Designing a nanobody against a Phormidesmis toxin

The target is a toxin from Phormidesmis: MVSRCLLLKLSLTQQARSDLADIQAFTIERFGLEQWPIYQKRINDALLRLRSSPMIGKQVEGLPATYRRYHLGRPKGAHLVYYKTDASELLILRVVHDSRDQSGITW

The starting nanobody, numbered sequentially along its chain: QVQLVESGGGLVQPGRSLRLSCAASGYTLSDDITAWYRQAPGKQRELVASISSRGTTIYADSVKGRFTISRDNGKNTVYLQMNSLKPEDTAVYYCNVLVLGYWGQGTQVTVSS

Computed backbone of the complex, before any changes:
């Protein structure tokens, strides 16, 4: 009936798109140009994982159960991917560094 | 489905110019970061230039001042203008989009006397 199997349709908010641009600029400035392809692959792998298994993130306290976050690991910095999902779509809301004050994140 | 097609490569003499194009179908390039990478024989693929959804550009130090990345949203195409080409620029040039992780097939640029 409804496919949950492979890959949800991926969409990003404008804020998430800006977050990714900022992450690229920061990564290159802080860690050098050669680090970007490595981190880009980590981002791609995480997004693919979320598209196939959207429940692997943690629920965000104080928000509806469809709002989740996924920790994008180290070594060179760590980011939290905030997202929500329904039966057919994965919407990336924000991608923020884990040192950022989480209470000030806007959606 | 999603396709990225590079074109504009060729054989040119040092000091000359080439303009590469990356045309997309099935995907809106202005929604993502689009980048040009290059890979010379025996070397790792390296970032050359990128342009974000906001139009912000980033360049490798080795190409700053000589290469320009731009986007034409109406044609859903990203360009790499390569001026003052050097033999060291010889490589296969690839177009890539960040979010979906798709790559084009590559276009050969050869700068040789």
């Amino acid at each position: 009936m409804v496919s949950r199997c492979l890959l949800l349709k991926l969409s990003l908010t404008q804020q998430a798109r800006s977050d990714l641009a900022d992450i690229q600029a920061f990564t290159i400035e802080r860690f050098g140009l050669e680090q970007w392809p490595i981190y880009q692959k980590r981002i791609n792998d995480a997004l693919l994982r979320l598209r196939s298994s959207p429940m692997i993130g943690k629920q965000v306290e104080g928000l509806p159960a469809t709002y989740r976050r996924y920790h994008l690991g180290r070594p060179k910095g760590a980011h939290l991917v905030y997202y929500k999902t329904d039966a057919s779509e994965l919407l990336i809301l924000r991608v923020v560094h884990d040192s950022r004050d989480q209470s000030g994140i806007t959606w | 489905q999603v396709q990225l097609v590079e074109s504009g490569g060729g054989l040119v003499q040092p000091g000359r110019s080439l303009r590469l194009s990356c045309a997309a179908s099935g995907y809106t390039l202005s929604d993502d970061i689009t980048a040009w990478y290059r890979q010379a024989p025996g070397k790792q693929r390296e970032l050359v230039a990128s342009i974000s959804s906001r139009g912000t550009t980033i360049y490798a130090d080795s190409v700053k001042g000589r290469f320009t990345i731009s986007r034409d949203n109406g044609k859903n195409t990203v360009y790499l203008q390569m001026n003052s080409l050097k033999p060291e620029d010889t490589a296969v040039y690839y177009c890539n989009v960040l979010v979906l992780g798709y790559w084009g097939q590559g276009t050969q640029v050869t700068v040789s006397s």

All structures and binding outcomes here are computed predictions, untested by experiment.

Trial 1. Would S53D/R54K/L98M/V99W be predicted to bind less well than the parent sequence, the best design so far?

Result: Yes, it is predicted to bind less well and is dropped. In the binder's CDR2, D53 gains a salt bridge to target R17, but K54 loses arginine's bridge to target D22. In CDR3, M98 shifts from target L20 to Q24, and W99 leaves target L10 and L12 for L20, W36 and I43. The new contacts apparently fail to repay the losses.

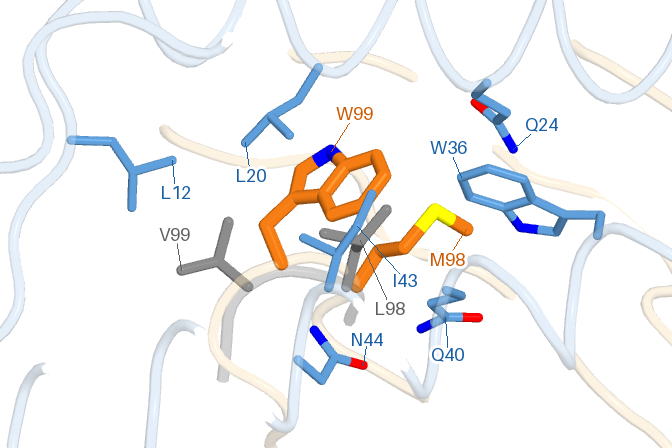
L98M/V99W near target L20, W36 and I43, with old side chains gray, new ones orange and target residues blue. In every panel, a dashed line is a polar contact in that particular model; the text goes by what most predictions agree on, which may be fewer bonds.

Trial 2. How does S50M/S52R/I58P/N96D rate as a change to predicted binding?

Result: Most likely very harmful, so the parent sequence stays. No reliable complex emerges. Binder S50 and N96 had hydrogen-bonded to target Q24 and Q40, while binder I58 lay against target Q24, A25 and I28. Disturbing these together may be too much.

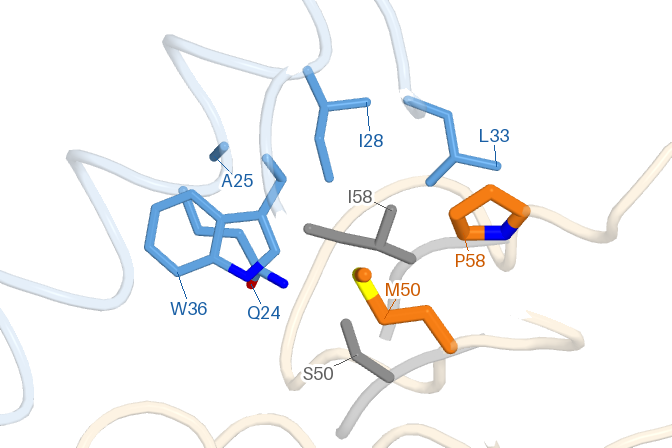
S50M/I58P beside target Q24, A25 and I28.

Trial 3. True or false: T56R/L98F/V99P/L100Q and the parent sequence are predicted to bind about equally?

Result: False; the variant is predicted to bind better and becomes the parent sequence. Binder F98 keeps leucine's contacts with target L20, W36 and Q40 and extends to I43 and N44, plausibly because a broad ring suits this largely nonpolar patch. Binder P99 meets target L12 and L20, Q100 hydrogen-bonds to the target backbone at L10, and R56 reaches target A25. Binder D32 also gains a salt bridge to target R17. No single change can take the credit.

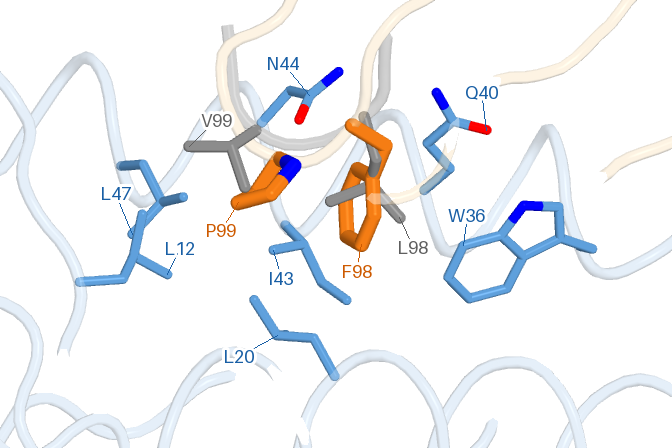
L98F/V99P among target L12, L20, W36 and I43.

Trial 4. Is R54K/F98L worth synthesizing, judged by predicted affinity?

Result: No, it is predicted to bind far worse, and it is discarded. Binder K54 only grazes target S18, losing arginine's hydrogen bond there and its salt bridge to target D22. Binder L98 retains just target W36 and Q40. Both changes look conservative, yet each sheds contacts.

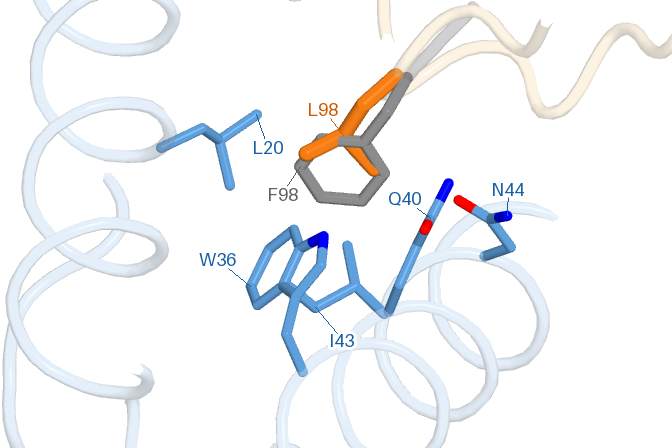
F98L facing target L20, W36, Q40, I43 and N44.

Trial 5. What does Y27W/R56W/P99N/Q100L do to predicted affinity?

Result: It sharply lowers predicted affinity, and the parent sequence stands. With no dependable pose, the cause is uncertain. Binder P99 had rested on target L12 and L20, which polar asparagine may suit poorly, and leucine at binder position 100 lacks glutamine's hydrogen-bonding side chain.

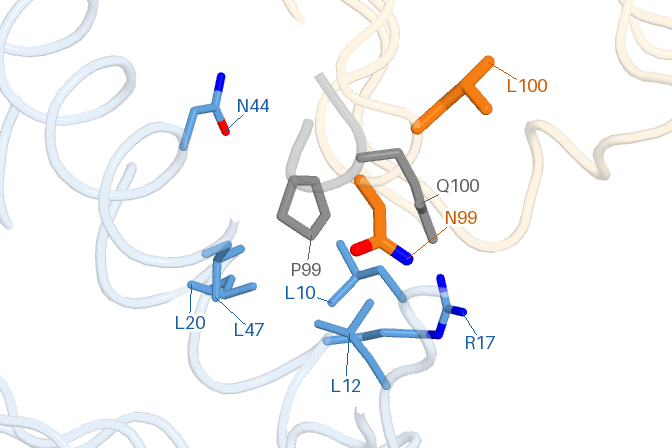
P99N/Q100L laid onto the parent's pose, near target L10, L12 and L20.

Trial 6. Is D31A/S50V expected to make a better or a worse binder?

Result: A much worse one, by prediction, so neither change is kept. Binder A31 still touches target R17, but the backbone hydrogen bond disappears. Binder V50 cannot make serine's hydrogen bond to target Q24, and binder I58 loses Q24 too. Branched valine may fit badly at this polar spot.

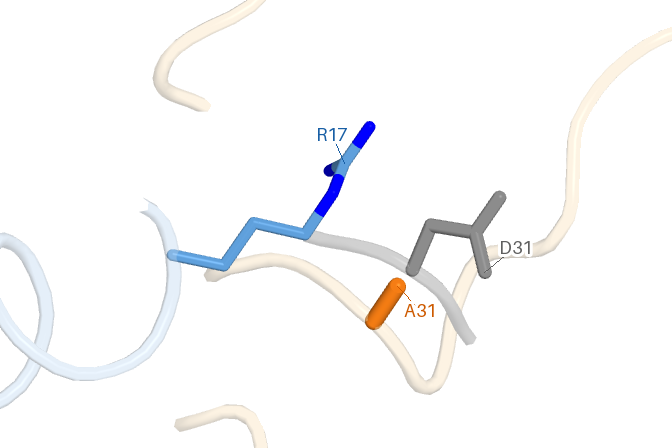
D31A beside target R17.

Trial 7. Would L29I/G101D be predicted to bind less well than the parent sequence?

Result: No, it is predicted to bind better, and both changes carry forward. Binder G101 scarcely reached target N44, whereas D101 sits against it and forms a hydrogen bond, a natural pairing of carboxylate and amide. Binder position 29 has no steady target contact either way, so D101 is the likelier contributor, though it is not tested alone.

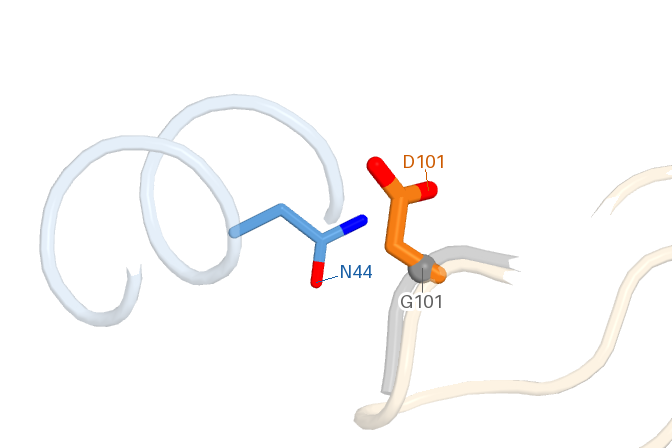
G101D beside target N44.

Trial 8. How does D31T/S52Y/R56M/F98Y rate as a change to predicted binding?

Result: Very harmful, most likely, and it is rejected. The complex cannot be placed with confidence. Tyrosine may crowd target A21, which binder S52 only brushed, or push a hydroxyl into the patch that binder F98 covered. The cause remains unresolved.

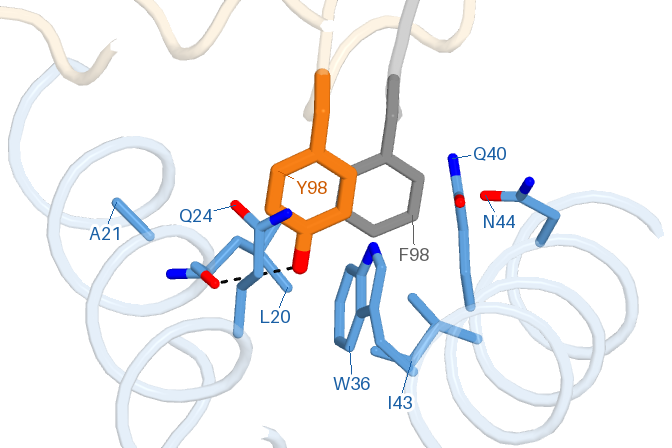
F98Y amid target L20, W36, Q40 and I43.

Trial 9. True or false: D32R/S50H/S52R/D101F and the parent sequence are predicted to bind about equally?

Result: False; predicted binding is far worse, with no credible pose, and the parent sequence remains. Reversing the charge of binder D32 could turn its salt bridge with target R17 into repulsion. The binder also gives up the side chains that hydrogen-bonded to target Q24 and N44.

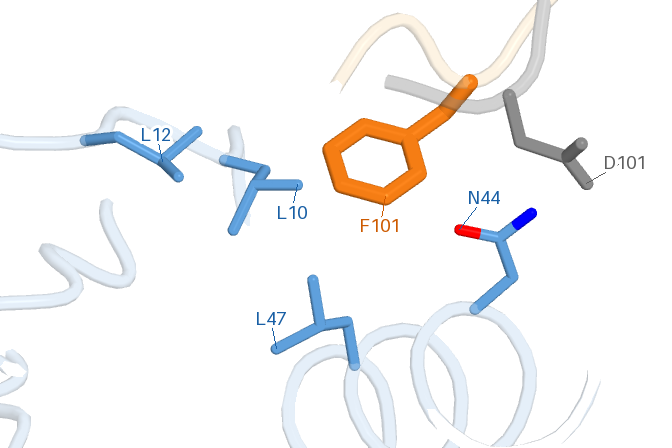
D101F near target N44 and L47.

Trial 10. Is D32Q/R54Y/R56W/D101L worth synthesizing if the goal is higher predicted affinity?

Result: No, it is expected to bind far worse and is set aside. Binder Q32 and Y54 lose the salt bridges to target R17 and D22, although Y54 lies against target S18 and A21. Binder W56 hardly reaches target A25, L101 touches target N44 without a hydrogen bond, and Q100 lets go of target L10. Nonpolar contact seems a poor substitute for these polar pairings.

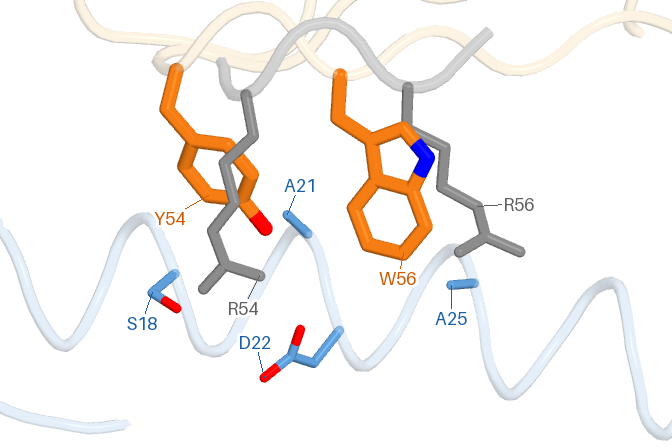
R54Y/R56W near target S18, A21, D22 and A25.

Trial 11. What does D31Y/I58W/F98E/Q100K do to predicted affinity?

Result: Predicted affinity is about unchanged, so the parent sequence stays. Binder E98 gives up the nonpolar patch but hydrogen-bonds to target N44, while binder Y31, N96 and D101 lose their hydrogen bonds. Binder K100 keeps the bond to target L10, despite approaching positively charged target R17. Binder W58 adds target A25, and binder I33 gains target L20 and W36, which may compensate. F98 is evidently replaceable in this combination.

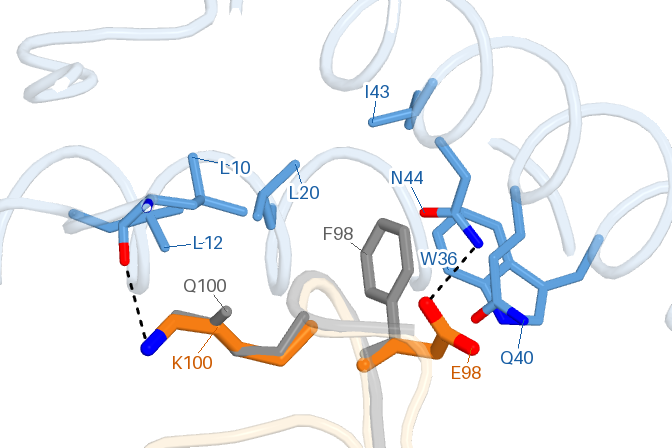
F98E/Q100K near target L10, Q40 and N44.

Trial 12. Is D31E/R54G expected to make a better or a worse binder?

Result: Neither; modelled binding is comparable, and the changes are not adopted. Binder E31 trades a hydrogen bond with target Q14 for a salt bridge and backbone hydrogen bond with target R17. Binder G54 has no steady contact, but binder R56 takes over the bridge to target D22, which may explain why R54 is dispensable here.

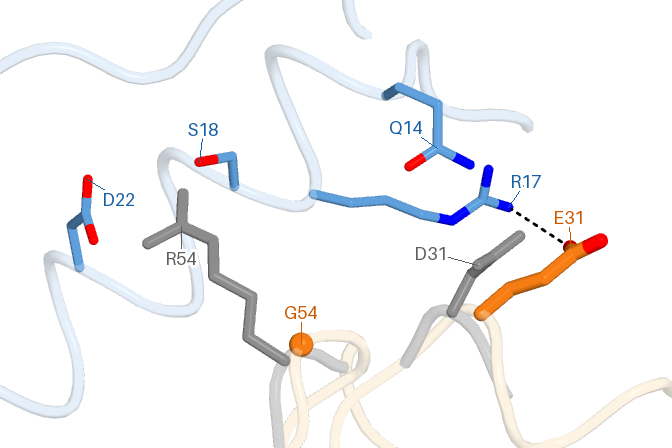
D31E/R54G near target Q14, R17, S18 and D22.

Trial 13. Would D31T/S53G/R54G/Q100L be predicted to bind less well than the parent sequence?

Result: No, it is predicted to bind about as well, and the parent sequence is retained. Binder R56 again pairs with target D22, and binder T31 hydrogen-bonds to target R17 instead of Q14. Binder L100 touches target L10 without the hydrogen bond, while position 53 stays clear of the target. D31T and Q100L therefore probably do not explain trials 8 and 5 by themselves.

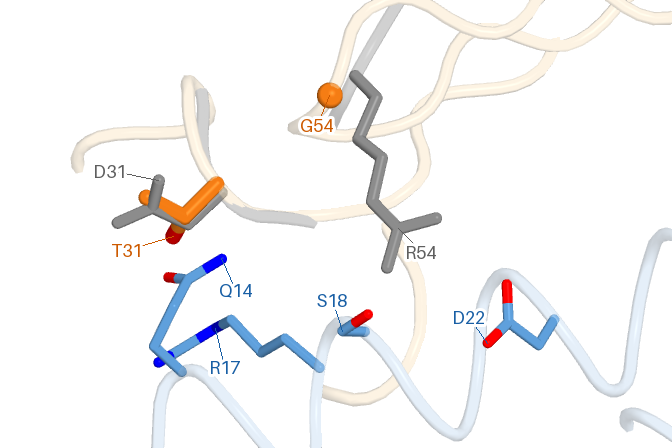
D31T/R54G beside target Q14, R17, S18 and D22.

Trial 14. How does D32N/Y59N/N96F/F98L rate as a change to predicted binding?

Result: Most likely very harmful, and nothing is kept. No trustworthy pose is found. Binder N32 lacks the charge that paired with target R17, F96 cannot replace asparagine's hydrogen bond to target Q40, and L98 offers less surface than phenylalanine. Any of these could contribute.

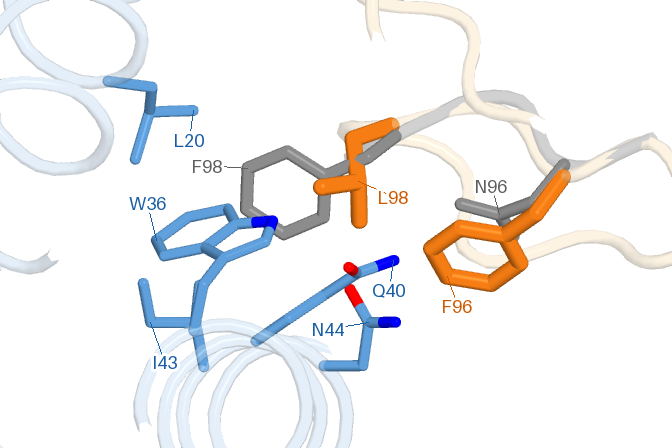
F98L/N96F laid onto the parent's pose, near target W36 and Q40.

Trial 15. True or false: Y27T/D31Y/Y59R/D101P and the parent sequence are predicted to bind about equally?

Result: False; the variant is predicted to bind worse and is dropped. Binder Y31 and P101 still touch target R17 and N44 but lose the hydrogen bonds to Q14 and N44. Binder positions 27 and 59 had little contact to lose. As in trial 10, binder P99 gains target L47 while Q100 leaves target L10, suggesting that replacing D101 shifts CDR3.

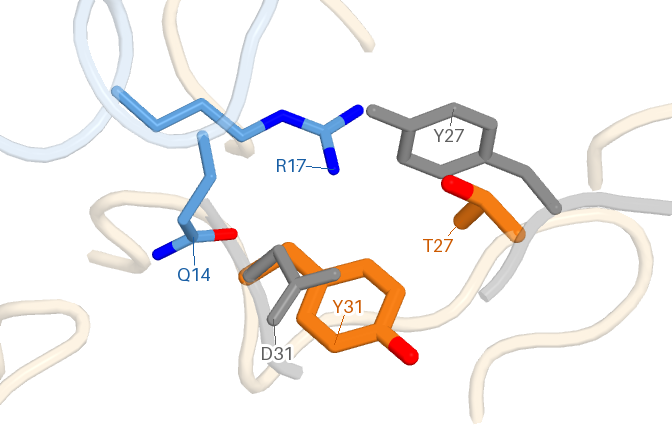
D31Y/Y27T near target Q14 and R17.

Trial 16. Is Y27R/D31Y/I33V/N96R worth synthesizing, judged by predicted affinity?

Result: No, it is expected to bind far worse, and the parent sequence stands. No convincing complex forms in the prediction. Binder V33 offers less bulk than the isoleucine that met target A21 and Q24, R27 may repel target R17, and R96 may be too long for asparagine's place beside target Q40.

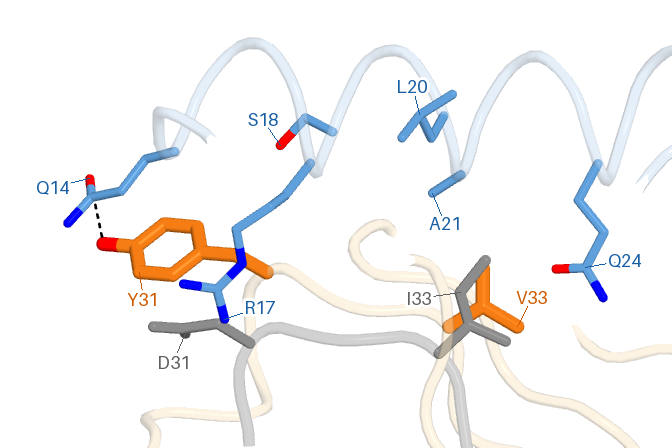
I33V/D31Y near target R17, A21 and Q24.

The best design combines T56R/L98F/V99P/L100Q with L29I/G101D. Its interface is modelled with confidence, and it is predicted to bind far better than the starting nanobody: QVQLVESGGGLVQPGRSLRLSCAASGYTISDDITAWYRQAPGKQRELVASISSRGRTIYADSVKGRFTISRDNGKNTVYLQMNSLKPEDTAVYYCNVFPQDYWGQGTQVTVSS

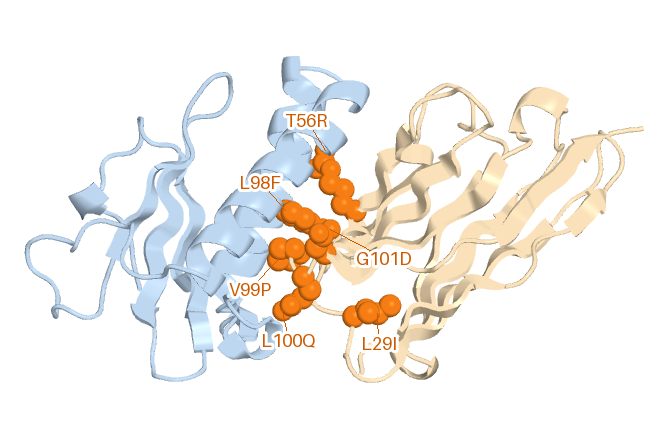
The final complex, with the target pale blue, the binder pale orange and side chains that differ from the start as orange spheres.

Against this target, the predictions favor nonpolar packing bordered by polar pairings. In the binder's CDR3, they favor phenylalanine at 98 over target L20, W36 and I43, proline at 99 against target L12 and L20, and aspartate at 101 beside target N44. Binder I33 and I58 cover the target helix from A21 to I28, while framework Y37 and L47 meet target P37, Q40 and L33.

They also favor an acid at binder position 32 for target R17, an arginine at 54 or 56 that reaches target D22, and small polar side chains at 50 and 96 for target Q24 and Q40. Binder positions 31 and 100 are more forgiving, and tryptophan at 58 and glutamate at 98 are tolerated in one combination.

The predictions disfavor lysine at binder position 54, a return to leucine at 98, nonpolar replacements for D101, and the substitutions tried at D32, S50, S52 and N96. Every trial combines several changes, so these preferences are inferences from recurring patterns.